Researcher: The binder covers a mostly helical surface of a nucleotidyltransferase from the Microgenomates group, where charged side chains lie between two hydrophobic patches. The design is a 78-residue minibinder.

Target: MSDKRKDYRLYLLDIKSSCAKISKYTKGISETNFKKDHKTVDAVIKNLEVIGEAASKILPQIREKTHEIEWGKIVSMRNKLIHEYFDLNVDIVWETVTKDIPALKKQVNQALKK

Starting binder: SFSAAVEFAVREFVRTVADIFAAFAAYIRKLRENGEATDERIRKAFELLLRLLRREASNFLEVLEELEELERRRRRRQ

A model of the two together, with the target as the first chain:
């Protein structure tokens, strides 16, 4: 069993890595081309799922210590995506990628510098 | 505190499970209203429901076990 303080940083690194992958997969792509690119959409959704799962494993005490991260927005993002697993709305996925992911990436990087 | 952390984890779990059931119910309703509720689509939706519920339960138990371990170590150090 690993040290719990060390484990939360591993979860933050997972979030950082998945944000970077989403940014890489969607760099320079138009909204129209994103919606037509089913492989890229699927890859983005998988990484959003990784972000949500990693975030859910970070203990409440750690969340209080990492105020750089807007945890309420991550929870809201995750909850919105639950509906997309049943009935995909690519518009919501695109909005998440373009509006939420850049902010989360910055916040996680700031939290990791401590 | 341990009790506050447990309460927070439980509330978050209950909210997430409720969202999963609501999403499933809304999707099934939409399929029925649109005349698209085929056996295949209903089966796939049910399989997804089970997968999401299993994953959330596993994640929740992991969090509770970690909280319990933290509290056990805190008490032994005192």

How do they meet?

Modeller: Every structure and outcome here is a computed prediction, and none is a measurement. One target patch includes Leu59 and Pro60, the other Ile82, Tyr85 and Phe86. Both binder helices reach both patches and form salt bridges along the way. Each mutant is compared with the parent sequence, the best design so far.

Researcher: What happens with leucine 67 to arginine, in the binder's second helix?

Modeller: Predicted binding is weaker. Leucine rests against target Leu59, whereas arginine finds no lasting partner. The binder shifts, losing first-helix contacts with target Pro60, Arg63 and Asn79.

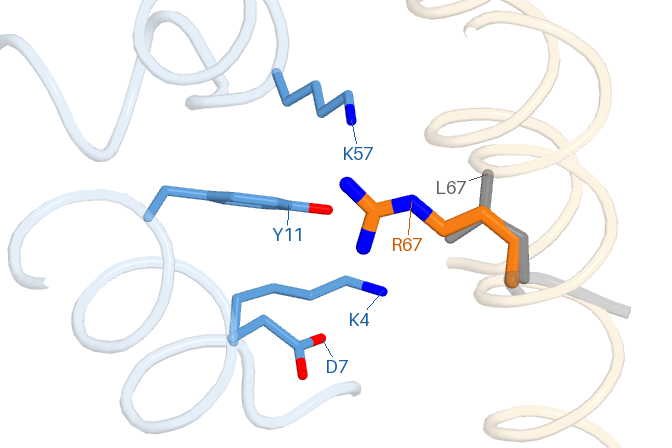
Leucine 67 (gray) to arginine (orange), with target Tyr11 and Lys57 (blue) and the old binder overlaid on the new pose. In every panel, a dashed line is a polar contact in that particular model; only those that persist from model to model count as bonds in the text.

Researcher: And isoleucine 20 to serine, in the first helix?

Modeller: The modelled interaction gets weaker. Isoleucine sits against target Ile82, which the small, polar serine only grazes, so lost hydrophobic packing is the likely cause.

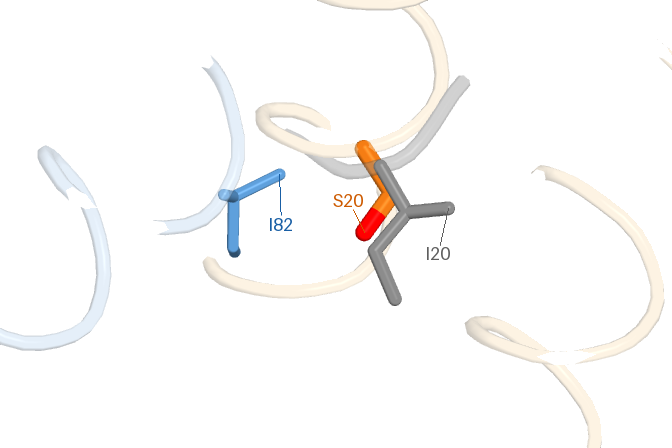
Isoleucine 20 to serine, beside target Ile82.

Researcher: What about alanine 22 to glutamate, leucine 49 to lysine and leucine 70 to glutamate?

Modeller: Predicted binding is far weaker, and the binder cannot be placed reliably. The original residues lightly touch target His83, Phe86 and the Leu59 region, respectively. Charges may be unwelcome beside these patches, but no single change can be blamed.

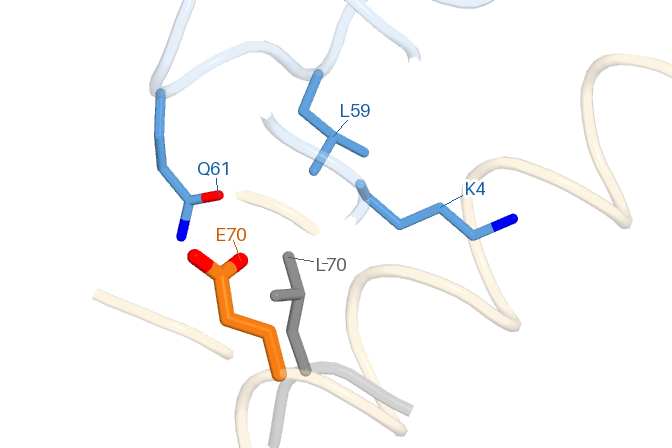
Leucine 70 to glutamate, with target Leu59 and Gln61.

Researcher: Tyrosine 27 to methionine, in the first helix?

Modeller: The modelled interaction gets much weaker, leaving no dependable pose. Tyrosine lies against target Phe86 and Asp87. Methionine has neither its flat ring nor its polar tip, which may both suit that loop.

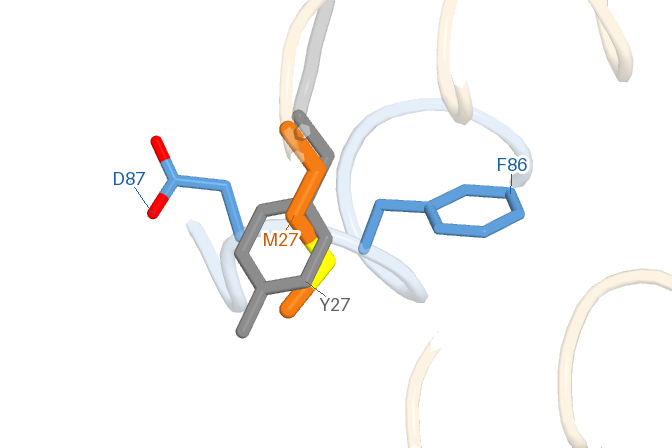
Tyrosine 27 to methionine, with target Phe86 and Asp87.

Researcher: How about lysine 30 to glutamate, leucine 49 to isoleucine and glutamate 62 to arginine?

Modeller: This mutant has far weaker predicted binding and an uncertain placement. In the parent sequence, Lys30 pairs with target Asp87 and Glu62 with target Lys57, while Leu49 skims target Phe86. The charge reversals plausibly turn attraction into repulsion.

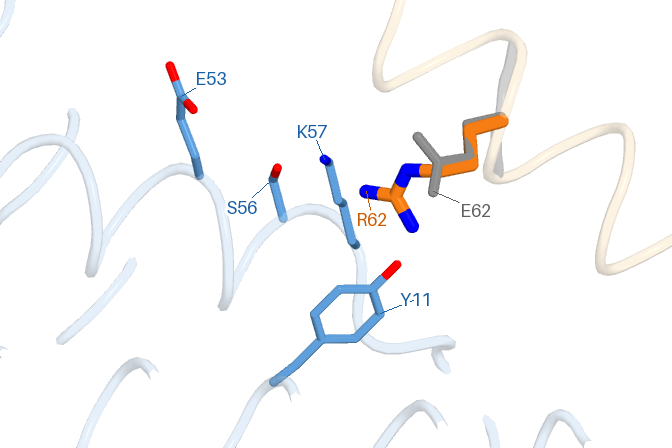
Glutamate 62 to arginine, overlaid on the earlier pose, with target Tyr11 and Lys57.

Researcher: Glutamate 66 to glutamine, in the second helix?

Modeller: Predicted binding is about the same, so the parent sequence stays. Glutamine keeps the contact with target Leu59 and adds a hydrogen bond to the target's Lys57 backbone. Binder Leu70 settles against Leu59 too, but binder Ala5 leaves target Pro60.

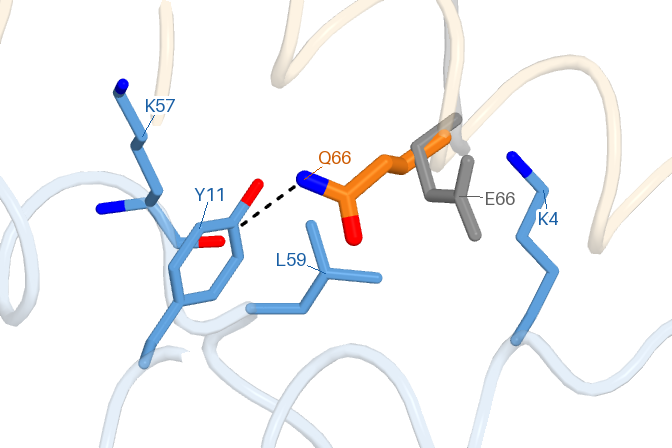
Glutamate 66 to glutamine, with target Lys57 and Leu59.

Researcher: Isoleucine 20 to valine, leucine 52 to tyrosine and glutamate 66 to arginine?

Modeller: The modelled interaction gets weaker. Valine still meets target Ile82, tyrosine trades target Phe86 for Ile82, and arginine adds hydrogen bonds to target Tyr11 and the Lys57 backbone. Lost first-helix contacts with target Pro60, Arg63 and Asn79 may outweigh those additions.

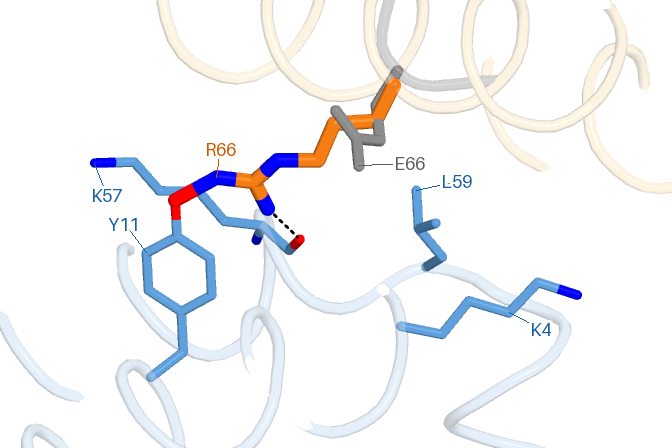
Glutamate 66 to arginine, with target Tyr11, Lys57 and Leu59.

Researcher: Leucine 70 to phenylalanine, toward the second helix's end?

Modeller: Predicted binding is stronger, and this becomes the parent sequence. Leucine only brushes target Leu59 and Gln61, while the larger ring lies against both. That apparently outweighs losing binder Asp19's hydrogen bond to target Asn79.

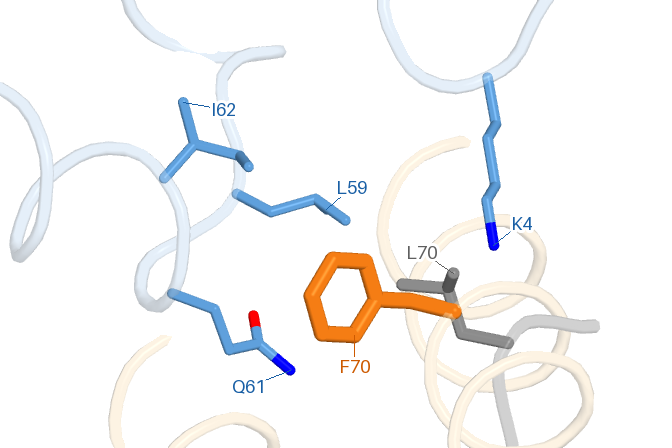
Leucine 70 to phenylalanine, with target Leu59 and Gln61.

Researcher: What of phenylalanine 8 to alanine, tyrosine 27 to arginine and leucine 48 to threonine?

Modeller: The modelled interaction gets stronger, and all three changes carry forward. Alanine retains target Pro60, and threonine retains target Tyr85 and Phe86. Arginine keeps tyrosine's packing, adding a salt bridge to target Asp87 and a hydrogen bond to the Phe86 backbone. Binder Asp19 also regains target Asn79. Arginine looks well matched to the loop, though its contribution is not isolated.

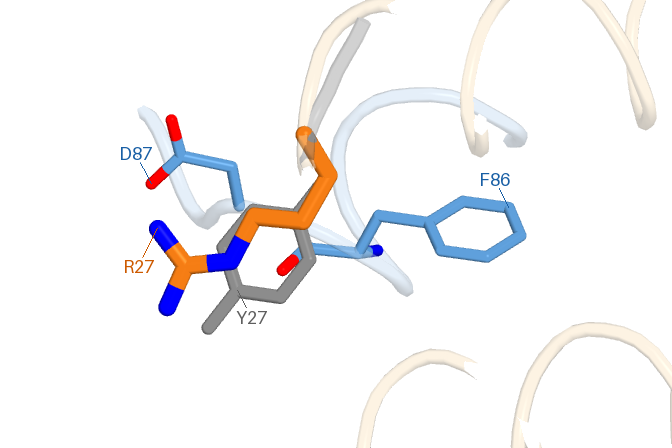
Tyrosine 27 to arginine, with target Phe86 and Asp87.

Researcher: Glutamate 12 to serine, with glutamates 56 and 62 to tyrosine?

Modeller: Predicted binding is much weaker. Binder Glu12, in the first helix, pairs with target Arg63, and serine loses that link. Binder Tyr56 replaces a salt bridge to target Arg78 with a hydrogen bond and packing. Binder Tyr62 engages target Tyr11 and Lys57, but the first helix loses target Pro60 and Gln61.

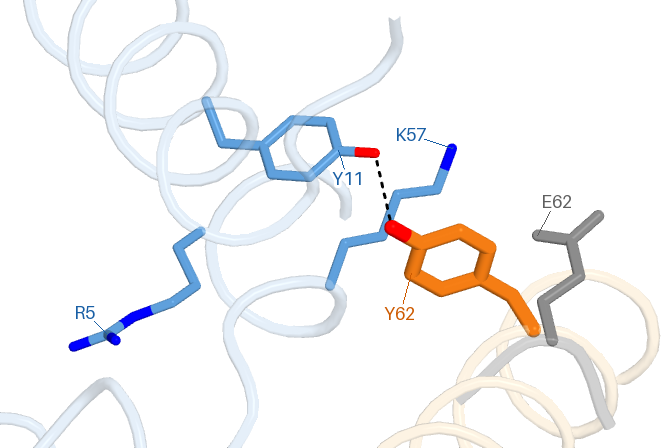
Glutamate 62 to tyrosine, with target Tyr11 and Lys57.

Researcher: Glutamate 12 to asparagine, alanine 45 to tyrosine and phenylalanine 70 to histidine?

Modeller: The result is a far weaker modelled interaction. Tyrosine gains packing against target Phe86, but asparagine loses the bridge to target Arg63, and histidine leaves target Leu59 and scarcely reaches Gln61. Either loss could matter.

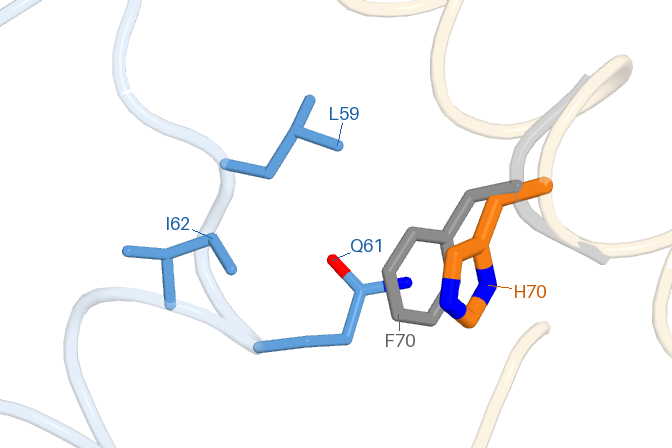
Phenylalanine 70 to histidine, with target Leu59 and Gln61.

Researcher: Glutamate 12 to arginine, alanine 23 to methionine and lysine 30 to arginine?

Modeller: Predicted binding is far weaker, with no trustworthy arrangement. Binder Arg12 may repel target Arg63, and methionine may crowd target His83 and Phe86, where alanine fits. Position 30 keeps the charge that pairs with target Asp87, making it less suspect.

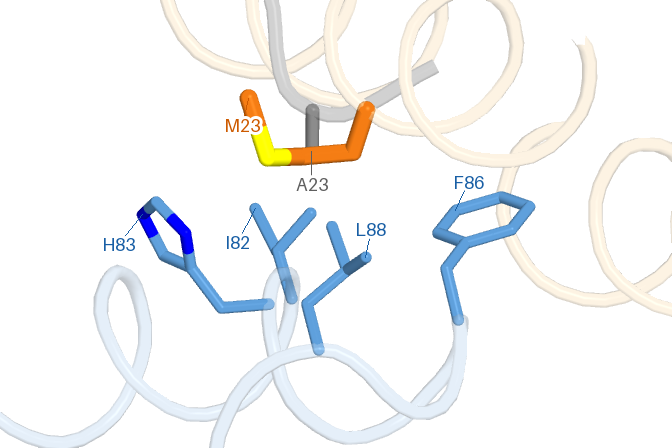
Alanine 23 to methionine, with target His83 and Phe86.

Researcher: And glutamate 12 to lysine alone?

Modeller: That makes the modelled interaction far weaker, and the pose becomes unreliable. A positive side chain replaces the partner of target Arg63, which suggests that this charge pair helps anchor the binder.

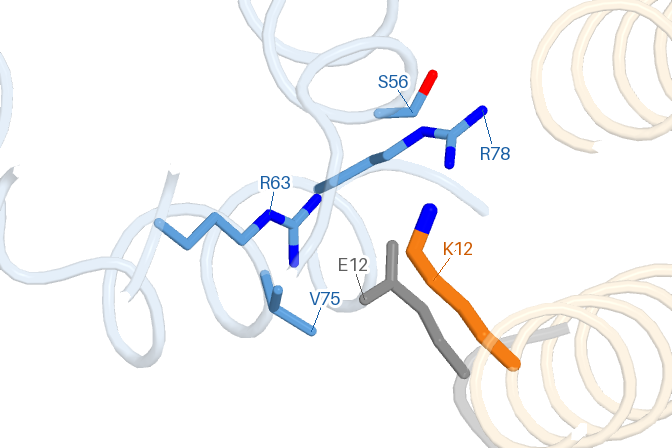
Glutamate 12 to lysine, with target Arg63, Val75 and Arg78.

Researcher: Glutamate 12 to aspartate, arginine 51 to isoleucine and phenylalanine 70 to leucine?

Modeller: Much weaker binding is predicted. Aspartate keeps the charge but seems too short to bridge to target Arg63. Isoleucine gives up a salt bridge to target Glu49, and leucine again only skims target Leu59 and Gln61. These effects cannot be separated.

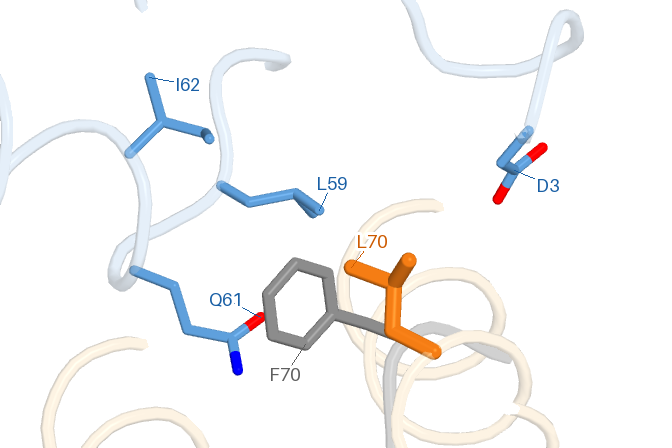
Phenylalanine 70 to leucine, with target Leu59 and Gln61.

Researcher: Alanine 8 to tryptophan, glutamate 12 to tyrosine and alanine 23 to histidine?

Modeller: The modelled interaction gets far weaker, and no convincing pose emerges. Target Arg63 loses its acidic partner, and bulky rings may not fit where the alanines meet target Pro60, His83 and Phe86.

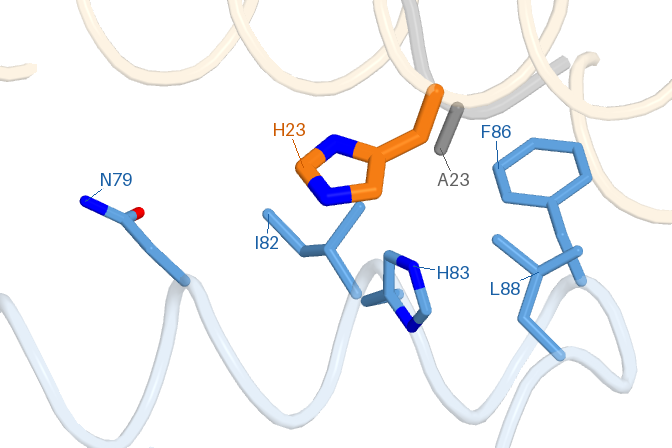
Alanine 23 to histidine, with target Ile82, His83 and Phe86.

Researcher: Phenylalanine 24 to tryptophan, valine 63 to alanine and phenylalanine 70 to tyrosine?

Modeller: Predicted binding is weaker. Tryptophan still meets target Phe86, alanine loses faint contacts with target Ser56 and Lys57, and tyrosine holds target Gln61 but not Leu59. The first helix also loses target Pro60, so looser packing at that patch may be responsible.

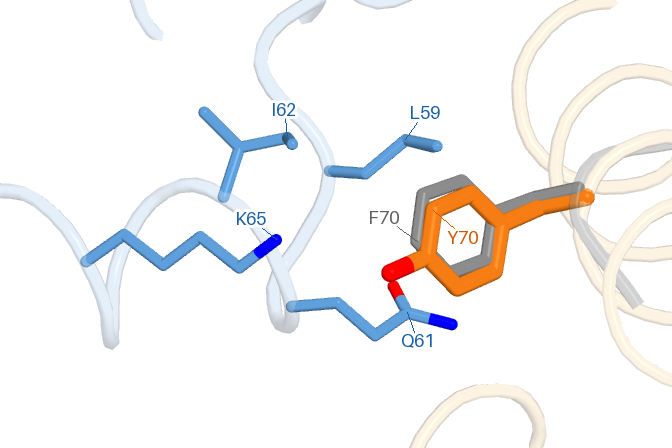
Phenylalanine 70 to tyrosine, with target Leu59 and Gln61.

Researcher: Leucine 49 to alanine, glutamate 66 to glycine and leucine 67 to isoleucine?

Modeller: The modelled interaction gets stronger, making this the parent sequence. Alanine still touches target Phe86, glycine largely releases target Leu59, and isoleucine meets target Pro60 and Gln61 instead of Leu59. Binder Phe70 moves from Leu59 to target Ile62, and binder Glu12 gains target Val75. This repacking may explain the gain, but no change earns individual credit.

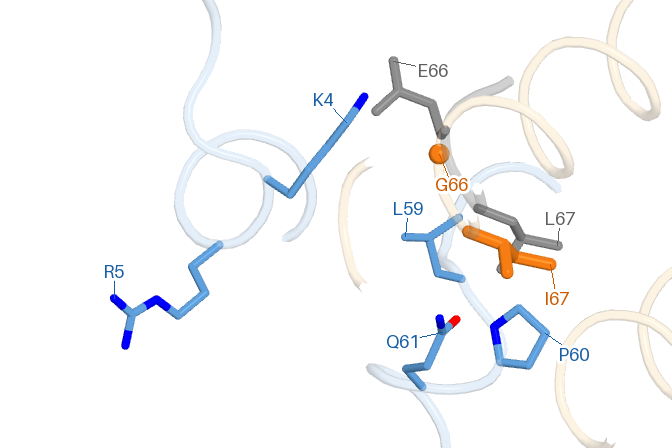
Leucine 67 to isoleucine and glutamate 66 to glycine, with target Leu59, Pro60 and Gln61.

Researcher: Glutamate 62 to aspartate?

Modeller: Predicted binding is essentially unchanged, and glutamate stays. The shorter side chain loses a hydrogen bond to target Tyr11 and contact with target Lys57, so these appear dispensable here.

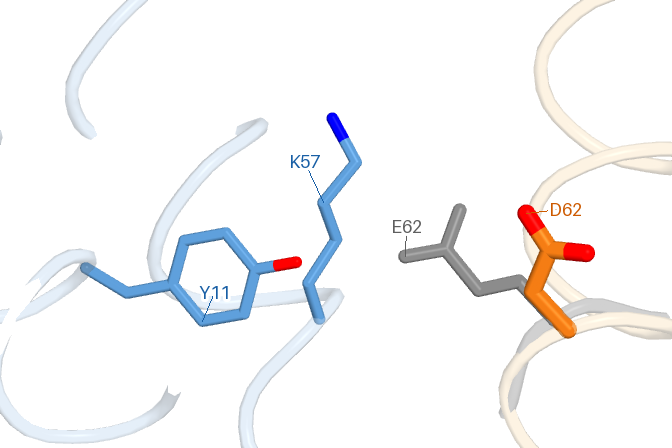
Glutamate 62 to aspartate, with target Tyr11 and Lys57.

Researcher: Which design is best overall?

Modeller: It is this sequence: SFSAAVEAAVREFVRTVADIFAAFAARIRKLRENGEATDERIRKAFETALRLLRREASNFLEVLEGIEEFERRRRRRQ

It carries Ala8, Arg27, Thr48, Ala49, Gly66, Ile67 and Phe70. Its predicted binding is far stronger than the starting binder's, and its interface is modelled confidently.

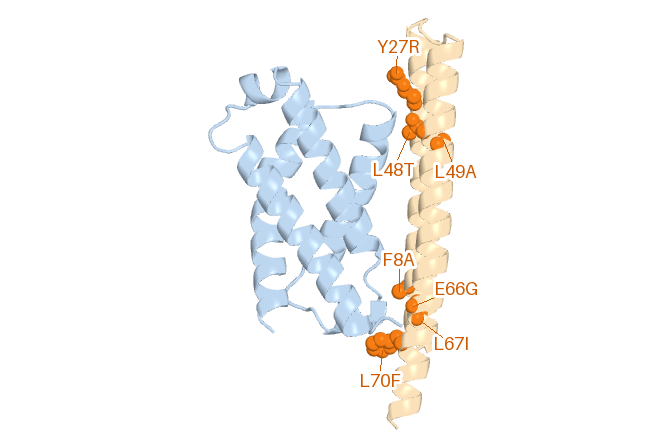
The final complex, with the target pale blue, the binder pale orange and changed side chains as orange spheres.

Researcher: What does this target want from a binder?

Modeller: The predictions favor packing at both patches, supported by matched charges. At one end, they favor binder Phe70 against target Gln61 and Ile62, with a hydrophobic residue at 67. At the other, they favor binder Ile20 against target Ile82, and Arg27 spanning target Phe86 and Asp87, though arginine arrives alongside other changes. Binder Ala23, Phe24 and Leu52 also surround target Phe86.

Among the charges, binder Glu12 opposite target Arg63 has the most support. The best design also pairs its Lys30 with target Asp87, its Arg51 and Arg55 with target Glu49, and its Glu56 with target Arg78.

Single changes argue against lysine at binder position 12, serine at 20, methionine at 27 and arginine at 67. Combined changes suggest, less firmly, avoiding other replacements for Glu12, bulk at 23 and polar groups at 70.